# Editing a nanobody against a Sphingomonas NIL domain-containing protein

The target is a NIL domain-containing protein from Sphingomonas, possibly a single domain of it, and the binder is a nanobody (VHH).

Target sequence: MTVRFHVAGVASPDLPLRVLNLLAVRSIAVDEARVERDGDTYRIGVAVSGLEEGVAELLLAKMGALVLVESASLG

Starting nanobody: EVQLVESGGGLVQPGRSLTLSCAASGFLARFSSVGWYRQAPGKQRELVAAISGGKPYYADSVKGRFTISRDNAKNSIYLQMNSLRPEDTALYYCAASTGSDLGQDYWGQGTQVTVSS

The predicted pose of the binder on its target:
């Protein structure tokens, strides 16, 4: 099953890397990553598959706790 | 080790002003980004204001009313809150990020702001 994360935050150059790093340190392969800038905001989309039970909620909570993140959600 | 300690919260009437301060225990200049978050009871924490790369950012709900600033010489981050409304009632957190080491983040414990008649 494919899970899609959506993160919006202040358009700092390091923010997309910090989002992806949450997956990388857990050895989770990314199926698709998109980074779009809308003015002073980055919108970051990440698609992954094969997550174990509860991992999507854990990752969502960690994405929402990153400094400069305005919102994080599952699509 | 870096610690962030907020102060300046309190009970104020609508329409009044309040200044929050955040004292950093290390060199504030090492942080590429600083910010203020708030969390009201039963709601998710939300970004209120931030400075990244010297540029300020504000949530739409506070634009024109709140001003974020940082003073690296005093190792302090400030939030000037004008024209306060009851919906601004929340626990306000200071936060900072180095931007190095893939985003090492630091959070304060929070200071309560209550806007009520």
């Amino acid at each position: 099953m494919t899970v899609r994360f959506h993160v919006a935050g202040v358009a700092s150059p390091d923010l997309p890397l910090r989002v992806l790093n949450l997956l990388a340190v857990r050895s989770i392969a990314v199926d698709e990553a998109r980074v779009e800038r809308d003015g002073d905001t980055y919108r970051i989309g990440v698609a992954v598959s094969g997550l174990e039970e509860g991992v999507a909620e854990l990752l969502l909570a960690k994405m929402g706790a990153l400094v400069l993140v305005e919102s994080a959600s599952l699509g | 080790e870096v610690q962030l300690v907020e102060s300046g919260g309190g009970l104020v009437q609508p329409g009044r002003s309040l200044t929050l301060s955040c004292a950093a225990s290390g060199f504030l200049a090492r942080f590429s980004s600083v910010g203020w978050y708030r969390q009201a009871p039963g709601k998710q924490r939300e970004l209120v204001a931030a400075i990244s790369g010297g540029k300020p950012y504000y949530a739409d709900s506070v634009k024109g009313r709140f001003t974020i600033s940082r003073d690296n010489a005093k190792n302090s981050i400030y939030l000037q809150m004008n024209s306060l409304r009851p919906e601004d009632t929340a626990l306000y957190y200071c936060a900072a990020s180095t931007g190095s080491d893939l985003g090492q983040d630091y959070w304060g414990q929070g200071t309560q702001v209550t806007v009520s008649s």

Residues belong to the nanobody unless marked as the target's, and numbering is sequential rather than by an antibody scheme. All structures and binding effects here come from computation, not measurement.

The site centres on a hydrophobic target loop, L66 to V69. Framework residue Y37 hydrogen-bonds to its backbone, while S33, L47, A95, S97, D105 and W107 pack against it. Around this core, D105 forms a salt bridge with target R18, on a helix, and K55 forms another with target D40.

Each design edits the current lead, the best nanobody so far. Its edits carry forward only if it takes over that role.

## Design 1: S33->N + D105->Y

S33 in CDR1 rests on target L68. D105 in CDR3 pairs with target R18 and hydrogen-bonds to the backbone of target V67. Predicted binding is essentially unchanged, so the starting nanobody remains the current lead.

N33 hydrogen-bonds to target S12 and D14, while Y105 trades the aspartate's contacts for packing on target L66. Gains and losses may cancel.

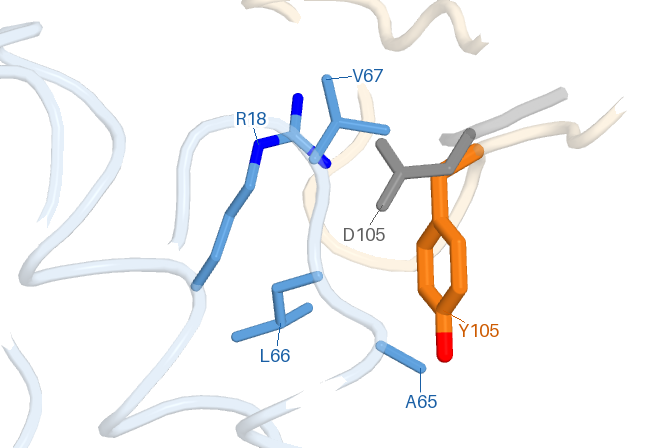
D105->Y, with the old side chain gray, the new one orange, and target R18, A65, L66 and V67 blue. These views use one predicted model apiece and draw its polar contacts as dashes; the text goes by what most predictions agree on, which may be fewer bonds.

## Design 2: S52->M + A95->S + G99->L

S52 in CDR2 grazes target V10, S12 and L68. In CDR3, A95 packs against target V67 and G99 brushes target D14. The combination is predicted to impair binding. No reliable pose emerges, so contacts cannot explain the loss.

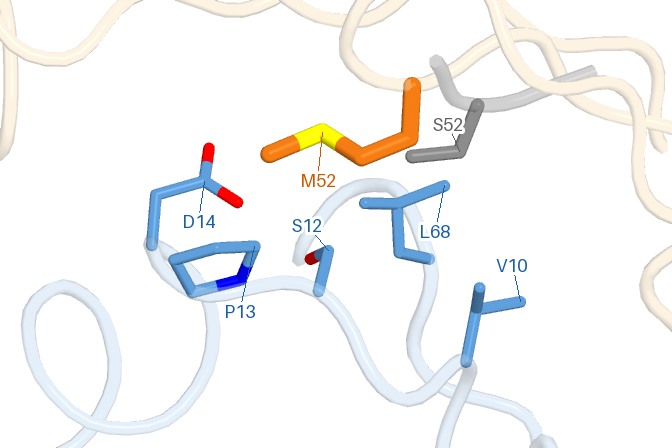
S52->M beside target V10, S12 and L68.

## Design 3: G53->Y

G53 in CDR2 has no side chain and no lasting contact with the target. Tyrosine is predicted to be helpful, and this design becomes the current lead.

Y53 packs against target P13 and hydrogen-bonds to target D14, while L102 gains contact with target L17 and R18. Tyrosine probably suits this spot because it offers both a flat ring for the proline and a hydrogen-bond donor for the aspartate.

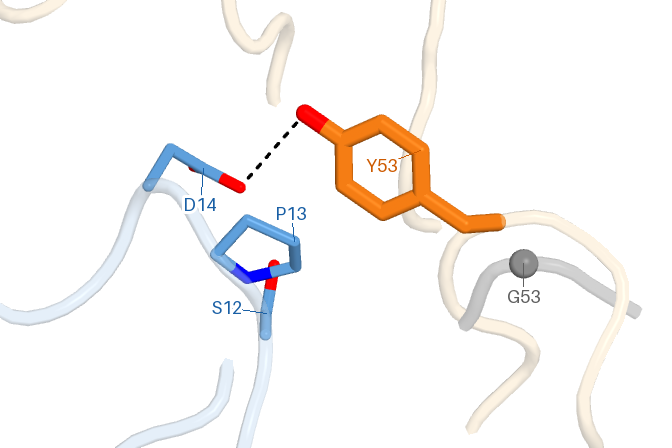
G53->Y beside target S12, P13 and D14.

## Design 4: S33->D + S97->A + S100->Y

S33 touches target L68. In CDR3, S97 touches target V67 and S100 has no steady partner. The modelled interface improves, and all three edits join the current lead.

D33 hydrogen-bonds to target S12 and takes over from D105 as the salt-bridge partner of target R18, despite lying near the negative target D14. S32 gains a hydrogen bond to that aspartate. A97 gives target V67 a nonpolar neighbour, while Y100 finds no partner. Positions 33 and 97 are the likelier contributors, though their effects are not separated.

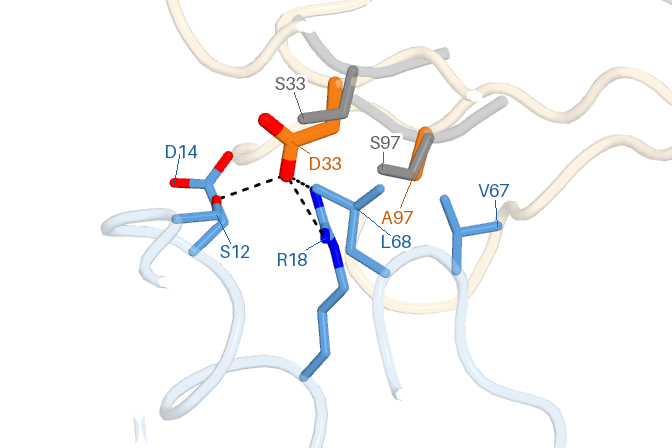
S33->D + S97->A among target S12, D14, R18, V67 and L68.

## Design 5: A97->E

A97 places a methyl group against target V67. With glutamate there, predicted binding is sharply reduced.

E97 reaches target R18 but also approaches target D14, and the arginine's salt bridge returns from D33 to D105. Another acid probably overloads an already negative neighbourhood and disrupts its pairing.

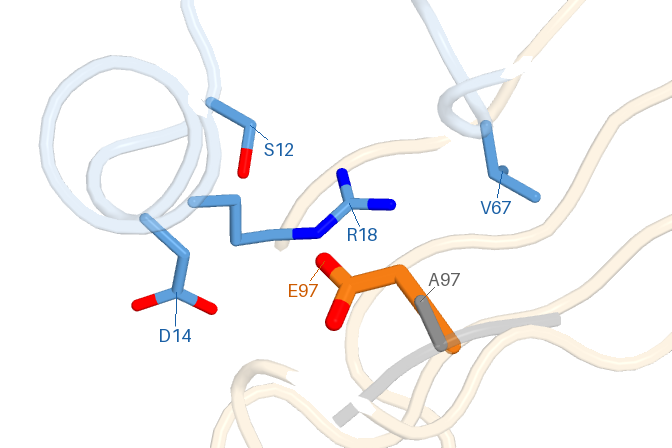
A97->E near target D14, R18 and V67.

## Design 6: S32->N + D33->S + G103->D

In CDR1, S32 hydrogen-bonds to target D14 and D33 engages target S12 and R18. G103 in CDR3 skims target N21. These edits are predicted to diminish binding.

N32 has no steady contact, S33 keeps only target L68, and D103 stays peripheral. Losing CDR1's polar contacts is the likely cost, even though D105 pairs with target R18 again.

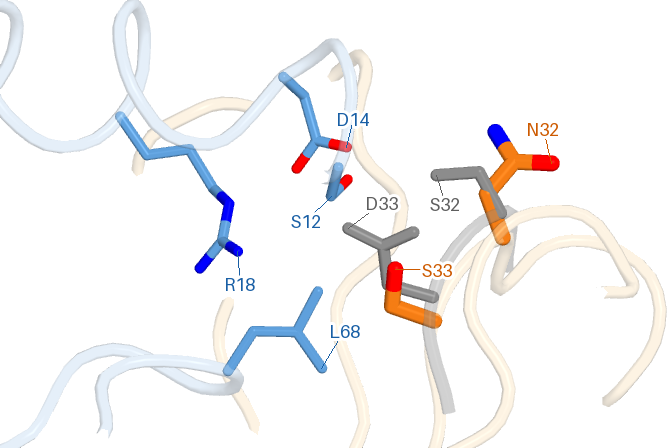
S32->N + D33->S near target S12, D14, R18 and L68.

## Design 7: S52->Y + K55->A + A97->D

S52 hydrogen-bonds to target S12, its CDR2 neighbour K55 pairs with target D40, and A97 meets target V67. Together the edits are predicted to be very harmful.

The nanobody cannot be placed with confidence. An acid at 97 echoes design 5, but bulk at 52 or removal of the lysine's charge could also contribute.

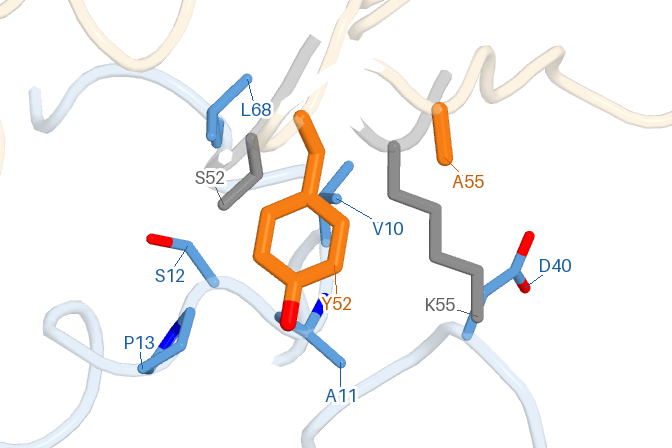
S52->Y + K55->A near target V10, S12 and D40.

## Design 8: S52->Y + G99->D

S52 sits against target S12, and the backbone of G99 hydrogen-bonds to target D14. The modelled interface deteriorates.

Y52 spreads over target V10, A11 and S12 without serine's hydrogen bond, and K55 loses its salt bridge. D99 only grazes target D14. The ring may be too large here, and the two aspartates may repel each other.

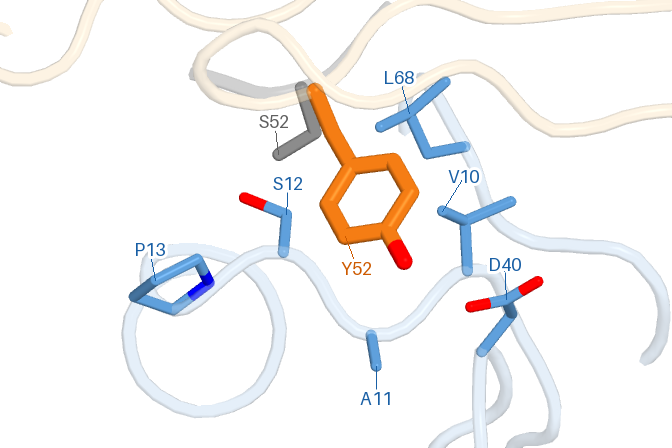
S52->Y alongside target V10, A11, S12 and D40.

## Design 9: V34->L

V34 in CDR1 makes only glancing contact with target L68. Leucine is predicted to be harmless but brings no gain, so it is not kept. L34 is equally marginal to the interface, which probably explains the indifference.

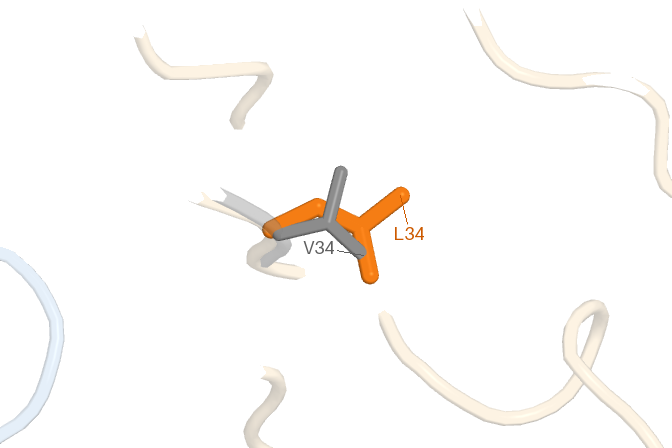
V34->L, with no target residue close enough to draw.

## Design 10: S52->D + Y57->N + G103->S

S52 bonds to target S12, and G103 lies at the fringe by target N21. Y57 in CDR2 covers target V10 and hydrogen-bonds to target E70. Predicted binding is greatly reduced.

Without a dependable pose, the cause is uncertain. Losing the ring at 57 and adding charge at 52 are both plausible.

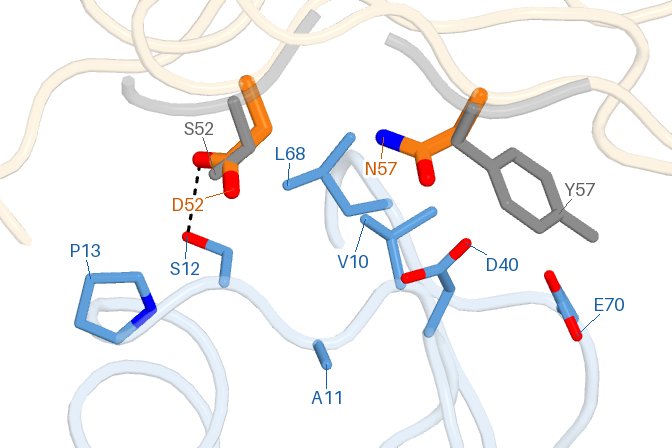
S52->D + Y57->N near target V10, S12, D40 and E70.

## Design 11: S52->T + D105->M

S52 hydrogen-bonds to target S12. D105, now without its salt bridge, still touches target V67 and bonds to its backbone. The pair is predicted to boost binding and enters the current lead.

T52 preserves the hydrogen bond while adding only a methyl group. M105 gives up the backbone bond but lies against target L66 and V67, and L102 regains target R18. A flexible nonpolar chain plausibly suits this hydrophobic loop better than an unpaired acid, although neither edit is tested alone.

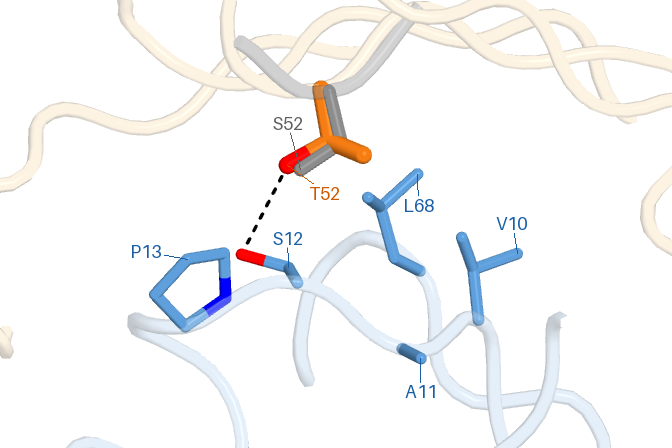
S52->T beside target V10, S12 and L68.

## Design 12: S32->N + Y57->N

S32 donates a hydrogen bond to target D14, and Y57 now rests on target V10 and D40. The two asparagines are predicted to be harmful.

N32 loses the bond, N57 retains only target V10, and L102 slips off target R18. Asparagine may have the wrong reach at 32 and too little surface at 57.

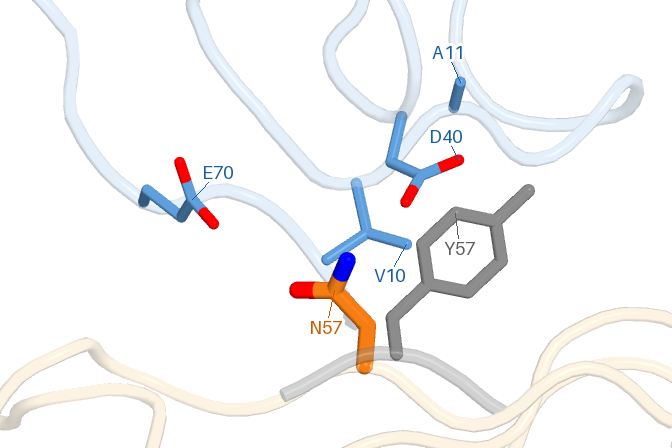
Y57->N near target V10, D40 and E70.

## Design 13: D33->T + T98->S + Y106->R

D33 links target S12 and R18. In CDR3, the backbone of T98 bonds to the same arginine, and Y106 brushes target V67. The modelled interface deteriorates markedly.

S98 keeps its bond, but T33 touches only target L68 and R106 has no steady partner. Y37, L47 and A50 also lose contacts. As in design 6, removing the acid at 33 is a likely factor.

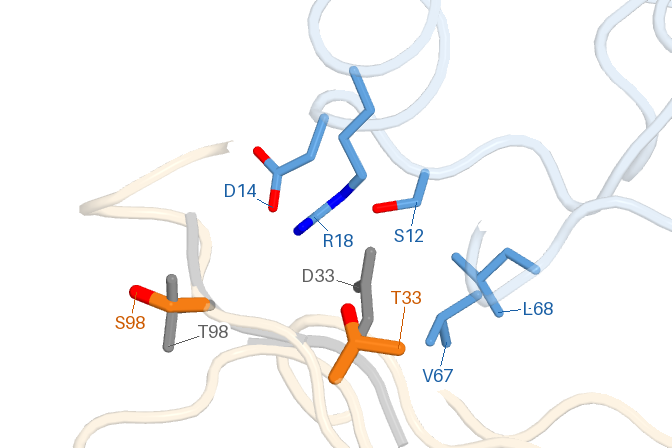
D33->T + T98->S near target S12, D14, R18 and L68.

## Design 14: Y53->M

Y53 lies against target P13 and D14 and hydrogen-bonds to the latter. Methionine is predicted to impair binding severely.

M53 keeps only the proline contact, and A50 parts from target L68. Hydrophobic contact alone seems insufficient, since methionine's side chain cannot donate a hydrogen bond.

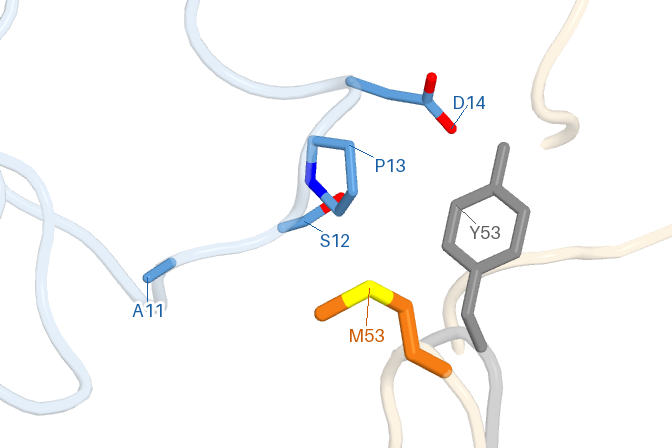
Y53->M beside target P13 and D14.

## Design 15: Y53->R

The same tyrosine, over target P13 and D14, now becomes arginine. Predicted binding is reduced, though less than with methionine.

R53 touches target P13 and forms a salt bridge with target D14. A polar partner for the aspartate appears useful, but a flexible charged chain may fit less well than a rigid ring.

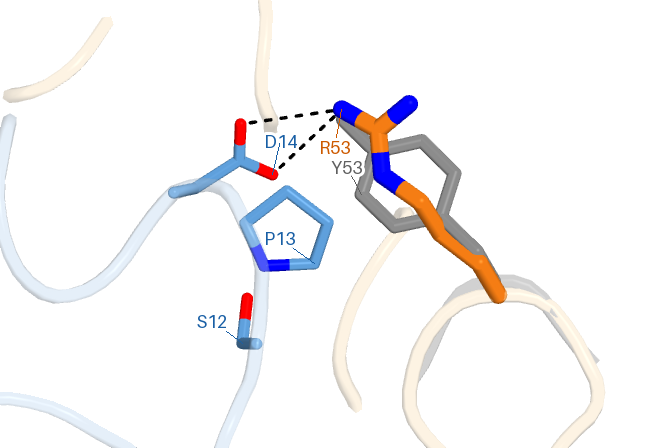
Y53->R beside target S12, P13 and D14.

## Design 16: A50->L

A50 in CDR2 nestles against target L68. Enlarging it to leucine is predicted to diminish binding greatly.

L50 still meets that residue, and M105 gains contact with target R18, but S32 and D33 lose their hydrogen bonds. The added bulk probably shifts CDR1 away from its partners.

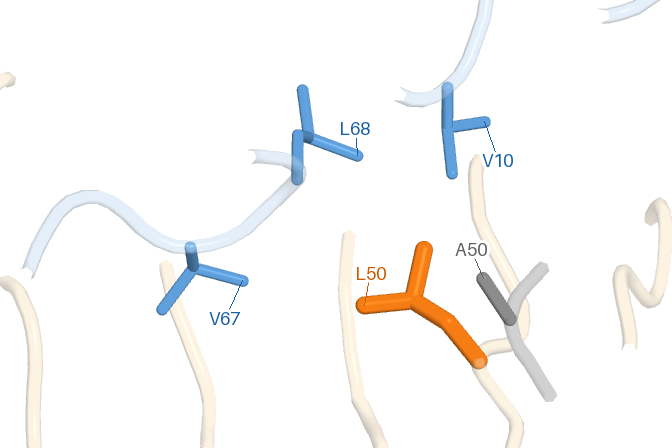
A50->L near target V10, V67 and L68.

## Design 17: Y57->W

Y57 covers target V10 and D40. Tryptophan leaves predicted binding about the same, and the current lead keeps tyrosine.

W57 holds both contacts and adds target E70. Either ring apparently supplies enough surface, so an extra contact need not bring a gain.

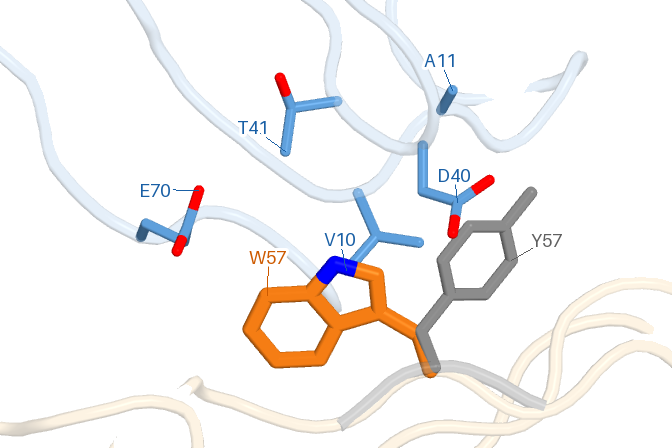
Y57->W near target V10, D40 and E70.

## Design 18: T98->K + G103->L + M105->V

T98 bonds through its backbone to target R18, G103 skims target N21, and M105 spans target L66 and V67. This set is predicted to be highly harmful.

K98 and L103 make no lasting contact, and V105 reaches only target V67. G99, Y100 and L102 find new partners while D33, Y37 and A50 lose contacts, suggesting that CDR3 rearranges at the core's expense.

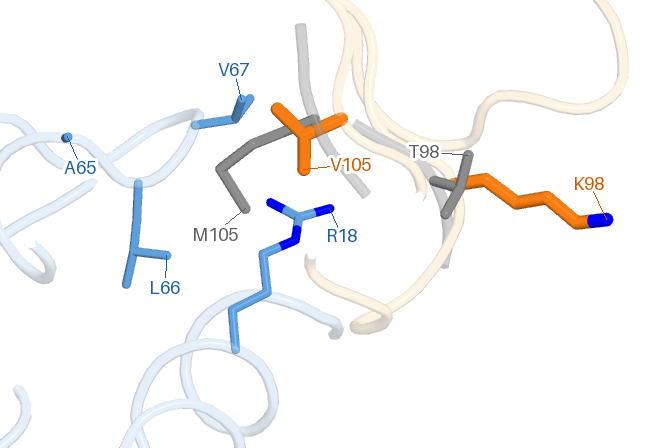
T98->K + M105->V near target R18, L66 and V67.

## Design 19: A95->D

A95 sits against target V67 at the base of CDR3. With aspartate, the modelled interface deteriorates badly.

D95 still touches the valine, but W107 no longer does, and T98 loses its bond to target R18. Pressing an unpaired charge against a hydrophobic side chain probably costs it favourable contact with water and returns little.

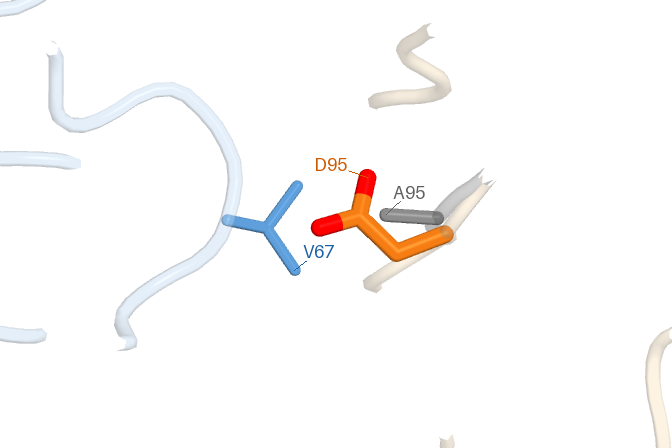
A95->D beside target V67.

## The final nanobody

Design 11 is the best overall, carrying S33->D + S52->T + G53->Y + S97->A + S100->Y + D105->M. Its predicted binding is greatly improved over the start, with moderate confidence in the modelled interface.

Final sequence: EVQLVESGGGLVQPGRSLTLSCAASGFLARFSDVGWYRQAPGKQRELVAAITYGKPYYADSVKGRFTISRDNAKNSIYLQMNSLRPEDTALYYCAAATGYDLGQMYWGQGTQVTVSS

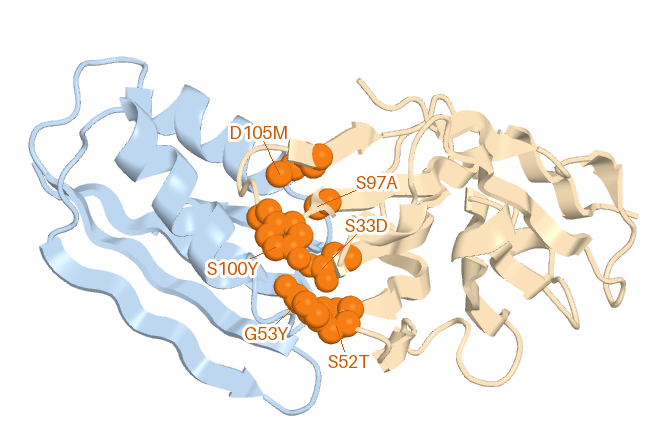
The final complex, with the target pale blue, the nanobody pale orange, and side chains that differ from the start as orange spheres.

## What this target wants from a binder

Against target L66, V67 and L68, the predictions favour nonpolar side chains of the right size: small alanines at 50, 95 and 97, and a longer methionine at 105. L47 and W107 complete the packing, while Y37 hydrogen-bonds to the loop's backbone.

Around target S12, P13, D14 and R18, they favour closely matched polar partners: serine at 32, aspartate at 33, a small hydroxyl-bearing residue at 52 and tyrosine at 53. The backbone of T98 and the side chain of L102 engage the target helix. At the edge, K55 pairs with target D40, and either tyrosine or tryptophan serves at 57.

Single edits give the clearest predicted warnings: avoid acids at 95 and 97, leucine's bulk at 50, and methionine or arginine in place of Y53. The preferences at 32, 33, 52 and 105 rest on combined edits and are less certain, and Y100 is carried along with no evident role at the interface.